# Tuning an antibody against a Micromonospora carrier domain protein

The target is a carrier domain-containing protein from Micromonospora sp. CB01531, possibly just one domain of it. The site is a mostly helical surface with an adjoining loop.

Target sequence: MFALVCQEICDALPYVEQGSIAGDISMRDLGANSLERMDVVVCSSHRLNIIVTADRLRDVDTIDGLVDVLWAAVQETA

The binder is an antibody Fv with a heavy chain (HC) and a light chain (LC), numbered sequentially along each chain rather than by an antibody scheme.

Starting design: VH: EVQLQQSGAELVRPGSSVKISCKGSGYNFNRHALNWVKQRPGQGLEWIGQIIPSFDLINYNGKFKGKATLTADKSSSTAYMQLSSLTSEDSAVYFCASEGKKGIPAMDFWGQGTSVTVSS VL: DIVLTQSPASLTVSLGQRATISCRASESLLYFGINFLHWYQQKPGQPPKLLIYRASNLASGIPARFSGSGSRTDFTLTINPVEADDVATYYCQQSLKKPYTFGGGTKLEIK

The two are predicted to dock like this:
Amino acid sequence: MFALVCQEICDALPYVEQGSIAGDISMRDLGANSLERMDVVVCSSHRLNIIVTADRLRDVDTIDGLVDVLWAAVQETA
Amino acid sequence: EVQLQQSGAELVRPGSSVKISCKGSGYNFNRHALNWVKQRPGQGLEWIGQIIPSFDLINYNGKFKGKATLTADKSSSTAYMQLSSLTSEDSAVYFCASEGKKGIPAMDFWGQGTSVTVSS
Amino acid sequence: DIVLTQSPASLTVSLGQRATISCRASESLLYFGINFLHWYQQKPGQPPKLLIYRASNLASGIPARFSGSGSRTDFTLTINPVEADDVATYYCQQSLKKPYTFGGGTKLEIK
Repeated sequence: MFALVCQEICDALPYVEQGSIAGDISMRDLGANSLERMDVVVCSSHRLNIIVTADRLRDVDTIDGLVDVLWAAVQETA
Repeated sequence: EVQLQQSGAELVRPGSSVKISCKGSGYNFNRHALNWVKQRPGQGLEWIGQIIPSFDLINYNGKFKGKATLTADKSSSTAYMQLSSLTSEDSAVYFCASEGKKGIPAMDFWGQGTSVTVSS
Repeated sequence: DIVLTQSPASLTVSLGQRATISCRASESLLYFGINFLHWYQQKPGQPPKLLIYRASNLASGIPARFSGSGSRTDFTLTINPVEADDVATYYCQQSLKKPYTFGGGTKLEIK
């Protein structure tokens, strides 16, 4: 799952190398604006066949935090 | 240039199986969803399922569970669909279609189609 | 499963006229400001071709006389002006939830 999210980040921010992405940083730390961050969430959700509401993302800051929310949503729909 | 090349037409008997292929080139095949779509003569389009090879993600339309089996060979950038226990209802053209461009959650590249005819 | 209802099933127009095709979804296709509704054109003997993605975005190489509008459950494909090359069947498709589903199609003819 982390690798899937990292691919979406690199697709949204083509100057970012996948190997340079750590889970404890935020997408803002990588230079992502609000539209780019939303693209990552939407594209990841689409590929995972889930829907994540905005309220579940309210307190998410780090890439690991995003992955945790996405993983929880995948488990709920299994 | 993105291309999806499908295997040739199949004439098969009822009760048998067929495996058709879809080879992708010109994009990162393994990182993108590859969809399969059925079209009976004079009929609309039906989504069978998809595979995302790099993430081992396979999604089936429940209508085609037990009928279709999706696989892929990452090293050759080739997806396969096997159809089992064939009946006349399976006679159709089958398309592969890629969600191959970033930011486009739609099937933007299509194979030429593979005609499967089930007859006795 | 999300049902997509297209209307009309067939449409006959004169060259140079405006053609309008409707697609109605059984549930909202809007997710974080993006509508997961797409339009395809299919000519006999050919695979479908993407025209419009995310309700209103023109696909690469598609003439500007094609446009899409609508949101949530109600979507429209507009062809203006209609040209002879536009004789085809048109399908809407949603990719919000699996299984992906298509509308029943709209055949466009020129009188």

All structures and binding changes here are computed predictions, unconfirmed by measurement. Each mutant is made from and compared with the template, the best design so far. The first template is the starting design, which has no reliable modelled placement on the target.

## Mutant 1

Q: The edits are HC R to K at position 31 and I to L at position 52, where the original contacts are unknown. Is this mutant a weaker or stronger partner for the target?

A: Weaker, the prediction suggests. Both edits are conservative, and with no dependable placement, contacts cannot explain the loss.

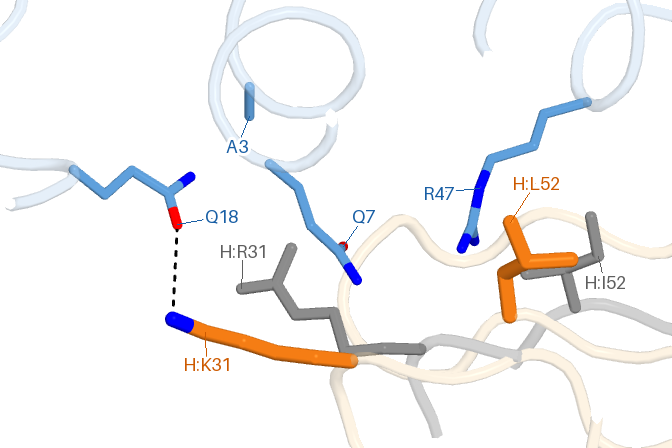
HC R to K at position 31 and I to L at position 52, with old side chains gray, new ones orange, and target A3, Q7, Q18 and R47 blue. Here and below, any dashes link polar atoms that lie close in one sampled model; the text counts only contacts that most of the models share.

## Mutant 2

Q: What happens to affinity when HC R to F at position 31 replaces a charged side chain with an aromatic one?

A: Predicted affinity holds about steady, and the template stays. HC F31 rests against target Q7, and its backbone hydrogen-bonds to target R47, but these contacts bring no clear gain.

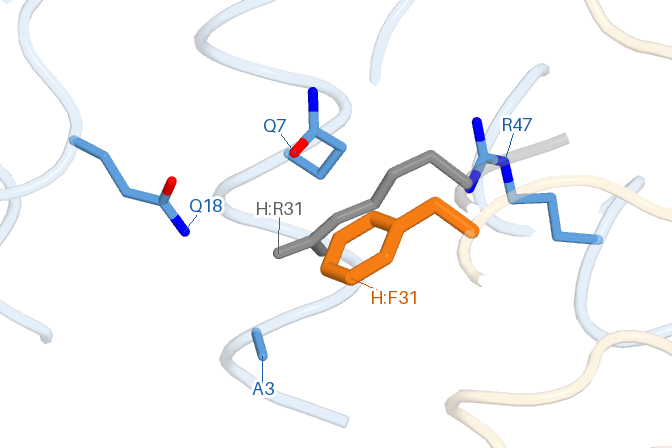
HC R to F at position 31, with target A3, Q7, Q18 and R47.

## Mutant 3

Q: HC F55 and N59 have no established contacts. Do F to A at position 55 and N to Q at position 59 give the target a stronger partner than the template?

A: No, a weaker one is predicted. Losing the ring may remove useful packing surface, but the placement is uncertain and neither edit is tested alone.

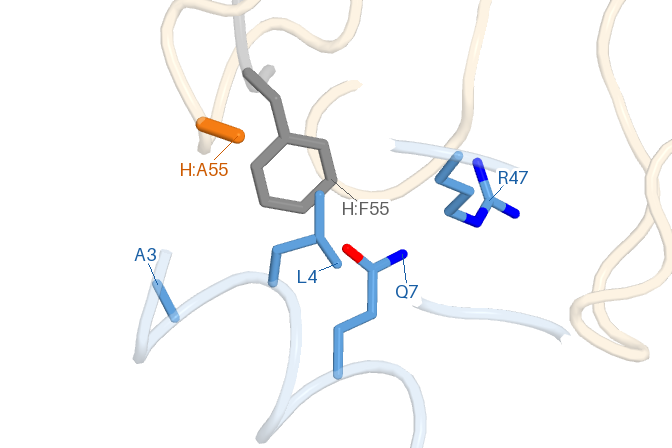
HC F to A at position 55, with target A3, L4, Q7 and R47.

## Mutant 4

Q: Do HC I to Q at position 52 and L to D at position 57, replacing hydrophobic residues with unknown contacts, make this a weaker binder?

A: Yes, weaker in the model. Polar side chains may suit these positions poorly, though there is no trustworthy binding geometry to support that inference.

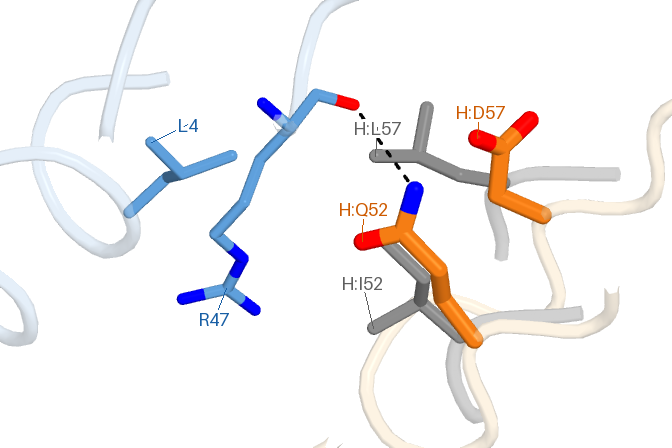
HC I to Q at position 52 and L to D at position 57, with target L4 and R47.

## Mutant 5

Q: HC K102 lies in the third HC binding loop, its partners unresolved. With K to P at position 102, is binding increased, decreased or unchanged?

A: Decreased, by prediction. The placement stays uncertain, but proline removes a long, positive side chain and restricts the backbone, and either could hurt.

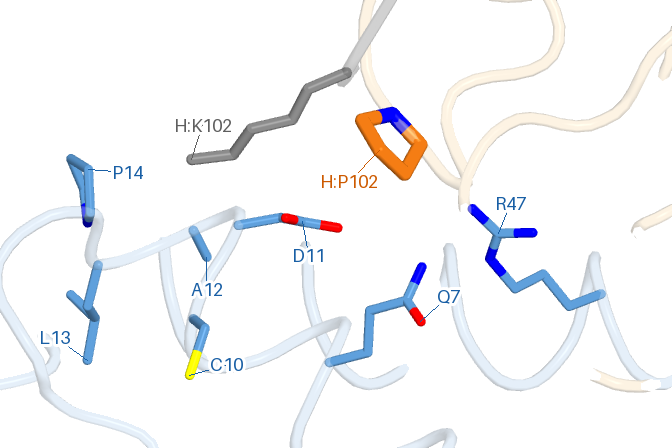
HC K to P at position 102, with target residues including Q7, D11 and A12.

## Mutant 6

Q: HC F to M at position 55 accompanies LC Y to F at position 31. Neither original ring has known contacts. Is this a weaker or stronger partner?

A: Weaker, it appears from the computation. One edit removes a ring and the other a hydroxyl, and the unsettled complex cannot show which matters.

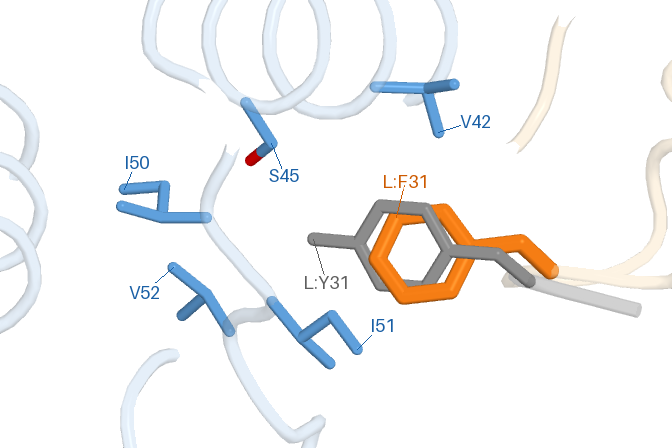
LC Y to F at position 31, with target V42, S45, I50, I51 and V52.

## Mutant 7

Q: LC F32 sits in the first LC binding loop, its contacts undefined. What happens to affinity with F to L at position 32?

A: Predicted affinity falls. No reliable contacts emerge, but since leucine is also hydrophobic, size or ring shape may matter here.

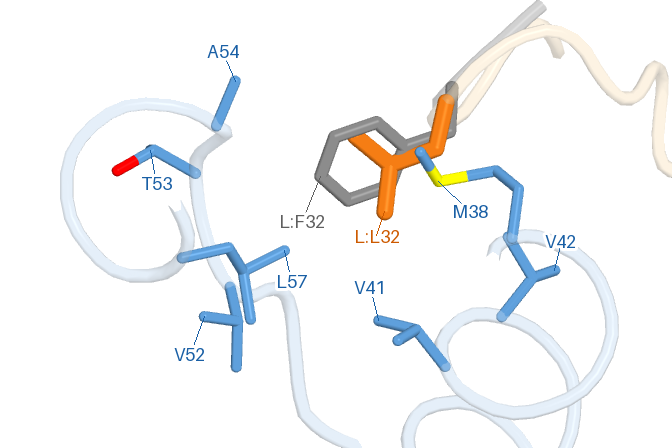
LC F to L at position 32, with target residues including M38, V41, V42 and V52.

## Mutant 8

Q: LC K97, in the third LC binding loop, has no assigned partner. Does K to S at position 97 give the target a stronger partner than the template?

A: No, a weaker one is expected. The edit removes length and positive charge, but the model is too uncertain to supply a structural reason.

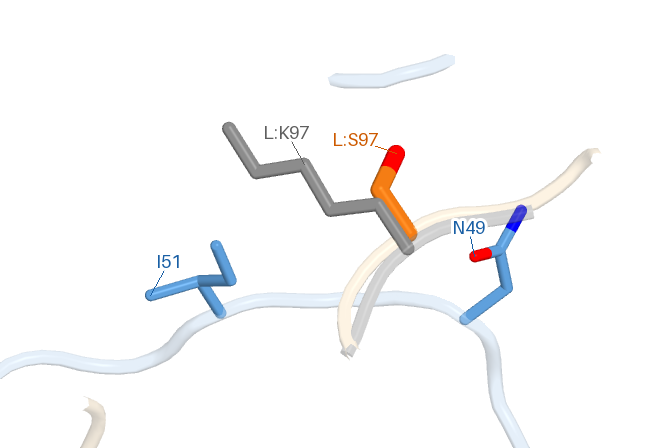
LC K to S at position 97, with target N49 and I51.

## Mutant 9

Q: Does HC I to L at position 52, made alone in the second HC binding loop, make this a weaker binder?

A: Yes, weaker as computed. This edit from mutant 1 is therefore unfavorable by itself. Side-chain branching may matter, although contacts remain unresolved.

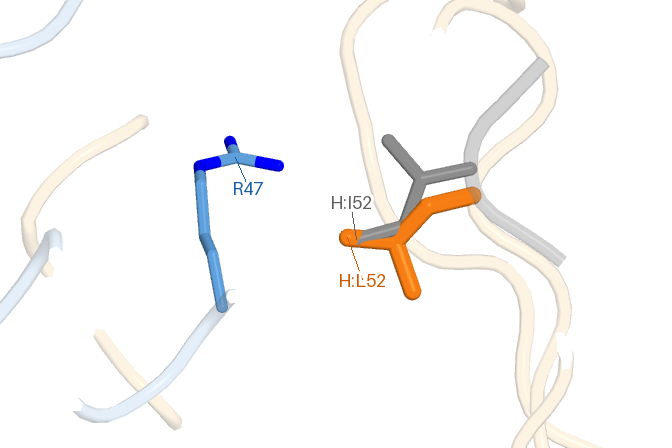
HC I to L at position 52, with target R47.

## Mutant 10

Q: LC F to E at position 32 exchanges a ring for an acid. Is binding increased, decreased or unchanged?

A: Decreased, in the prediction. The placement is again unreliable, but the result fits a preference for a large nonpolar ring.

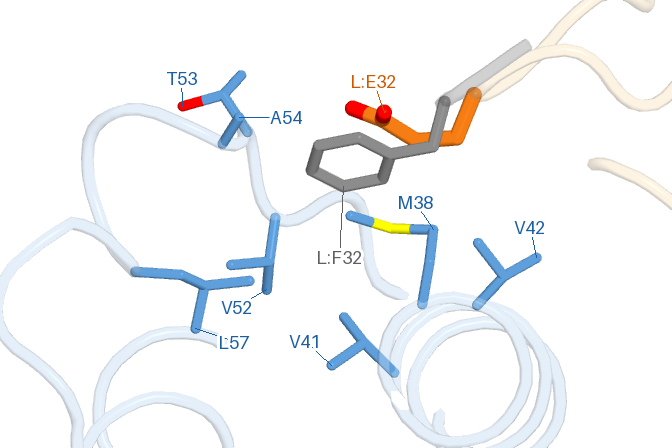
LC F to E at position 32, with target residues including M38, V42, V52 and A54.

## Mutant 11

Q: HC L to S at position 57 and LC F to H at position 32 make both positions more polar. Is this a weaker or stronger partner?

A: Weaker, the model suggests, so the starting design remains the template. Lost hydrophobic surface at either position could be responsible, but no dependable contacts settle it.

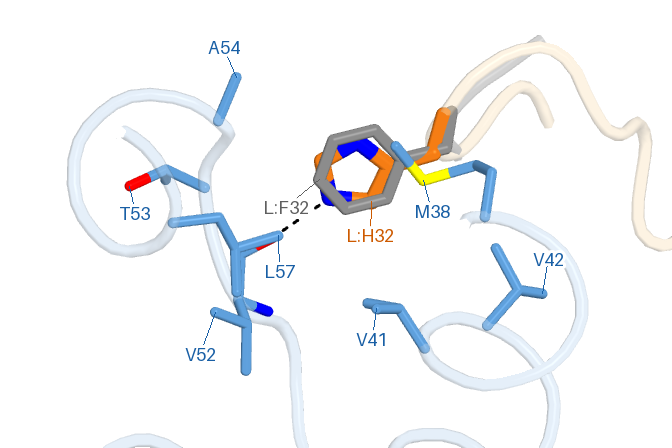
LC F to H at position 32, with target residues including M38, V42, V52 and A54.

## Mutant 12

Q: What happens to affinity when HC K to R at position 102 replaces the lysine, whose contacts are unknown, with another positive residue?

A: Predicted affinity rises, and this mutant becomes the template. HC R102 forms salt bridges with target E8 and D39, hydrogen-bonds to the backbone of E8, and lies against target D11, A12 and C43. Arginine's broad guanidinium group probably spans the two acids better than lysine's single amine.

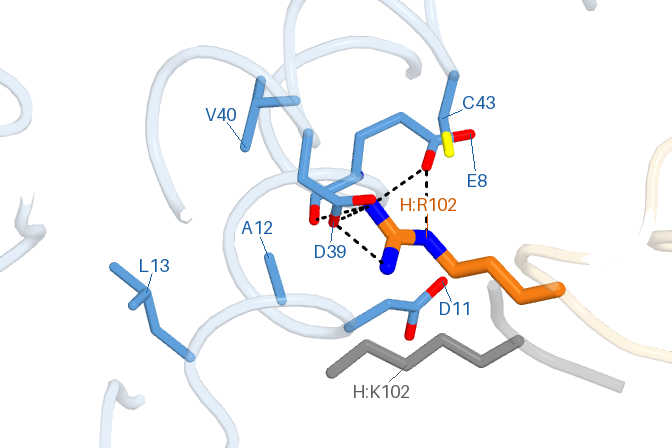
HC K to R at position 102, with target residues including E8, D11, A12, D39 and C43.

## Mutant 13

Q: LC L96 leans on target I51. Does L to Q at position 96 give the target a stronger partner than the template?

A: No, a far weaker one is predicted, and the binder loses its well-defined placement. A polar amide is probably a poor substitute for leucine against hydrophobic target I51.

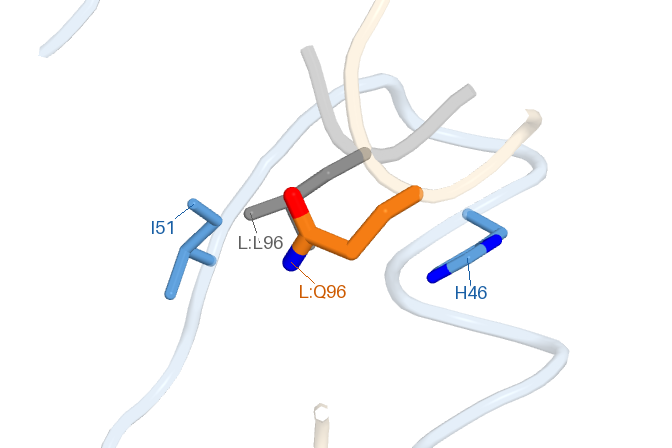
LC L to Q at position 96, with target H46 and I51.

## Mutant 14

Q: In the current template, LC F32 nestles among target M38, V42, V52 and A54. Does F to L at position 32 make this a weaker binder?

A: Yes, far weaker by prediction, and the placement becomes uncertain. Leucine probably covers this hydrophobic patch less fully than phenylalanine, consistent with the losses in mutants 7, 10 and 11.

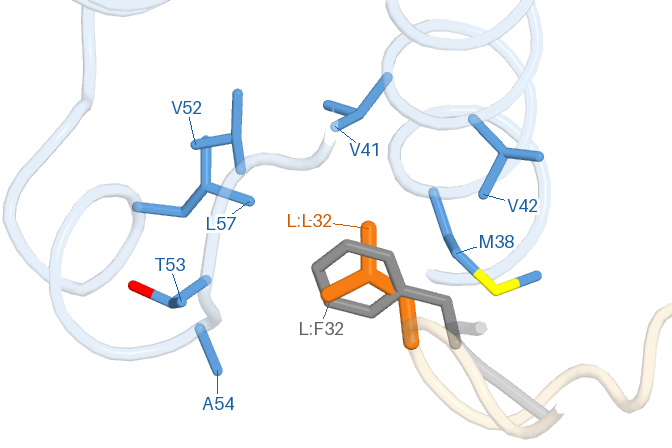
LC F to L at position 32, with target residues including M38, V42, V52 and A54.

## Mutant 15

Q: HC F55 touches target L4 and R47, while LC K98 touches target N49 and hydrogen-bonds to the backbone of target H46. With HC F to W at position 55 and LC K to R at position 98, is binding increased, decreased or unchanged?

A: Increased, as modelled, and both edits join HC R102 in the template. HC W55 lies against target A3 and L4, and LC R98 keeps the lysine's contacts. Hydrogen bonds from HC E99 and LC Y100 to target H46 are lost. The larger ring may improve packing, but neither edit can be credited alone.

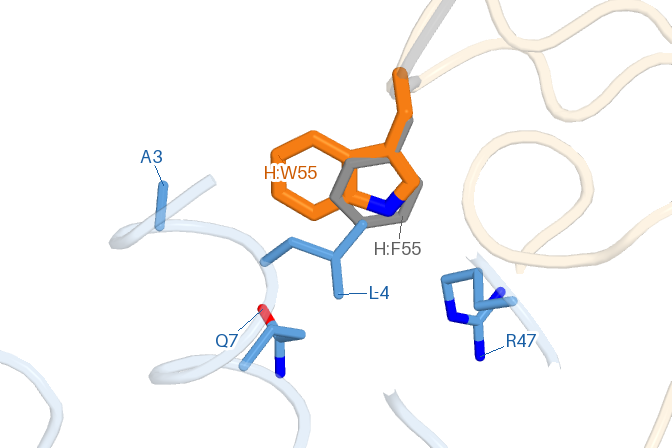
HC F to W at position 55, with target A3, L4, Q7 and R47.

## Mutant 16

Q: HC R102 bridges target E8 and D39 and touches target D11, A12 and C43. Is the mutant with R to G at position 102 a weaker or stronger partner?

A: Far weaker, the prediction indicates, so the template stays. HC G102 only grazes target D11. LC F32 gains contact with target T53, and LC I34 and F36 with target V42, but this apparently cannot replace the arginine's salt bridges and packing.

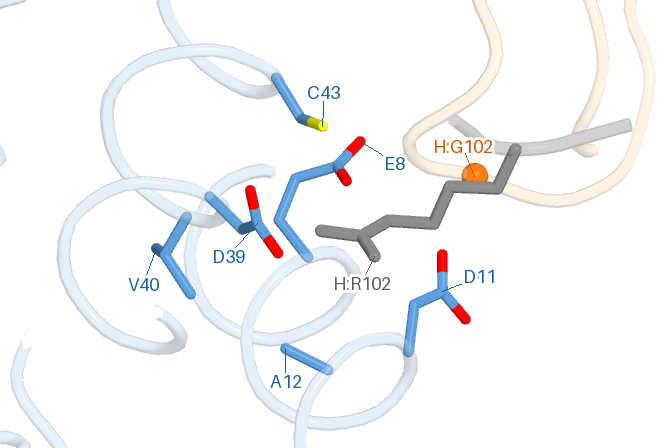
HC R to G at position 102, with target E8, D11, A12, D39, V40 and C43.

## Mutant 17

Q: HC P105, in the third HC binding loop, rests on target H46. What happens to affinity with P to F at position 105?

A: Predicted affinity rises sharply, and the edit is kept. HC F105 contacts target V42 and C43 as well as H46. Elsewhere, HC L57 now touches target R47, and the backbone of LC R98 hydrogen-bonds to target N49. The ring likely covers nonpolar surface beyond proline's reach, and removing proline may also let the loop adjust.

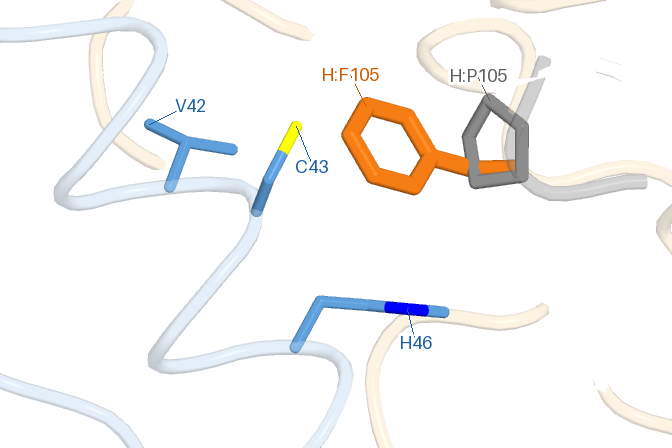
HC P to F at position 105, with target V42, C43 and H46.

## What this target wants from a binder

Mutant 17 is the best design overall, with a confidently modelled interface and far stronger predicted binding than the start. It carries the new residues HC W55, R102 and F105 and LC R98.

Final design: VH: EVQLQQSGAELVRPGSSVKISCKGSGYNFNRHALNWVKQRPGQGLEWIGQIIPSWDLINYNGKFKGKATLTADKSSSTAYMQLSSLTSEDSAVYFCASEGKRGIFAMDFWGQGTSVTVSS VL: DIVLTQSPASLTVSLGQRATISCRASESLLYFGINFLHWYQQKPGQPPKLLIYRASNLASGIPARFSGSGSRTDFTLTINPVEADDVATYYCQQSLKRPYTFGGGTKLEIK

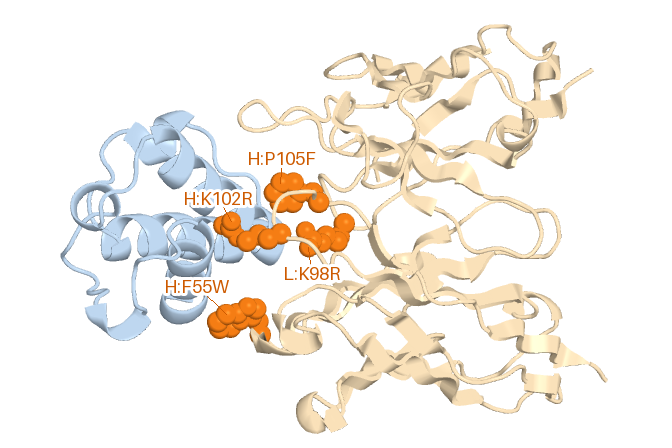
The whole final complex, with the target pale blue, the binder pale orange, and side chains that differ from the start as orange spheres.

The predictions favor arginine at HC position 102 to pair with target E8 and D39. They also favor nonpolar packing: phenylalanine at HC position 105 over target V42, C43 and H46, phenylalanine at LC position 32 among target M38, V41, V42, V52 and A54, and leucine at LC position 96 against target I51.

HC W55 and LC R98 are supported only as a pair, placing a large ring by target A3, L4 and Q7 and a hydrogen-bonding residue by target H46 and N49. The final model also has HC R31 forming a salt bridge with target D11, and LC Y31 hydrogen-bonding to target S45 and the V52 backbone, though no single edit shows that either is required.

The predictions disfavor glycine or proline at HC position 102, leucine at HC position 52, smaller or charged replacements for LC F32, glutamine at LC position 96 and serine at LC position 97. Overall, they favor a binder that meets the target's acids with arginine and covers its hydrophobic patches with well-fitting nonpolar side chains.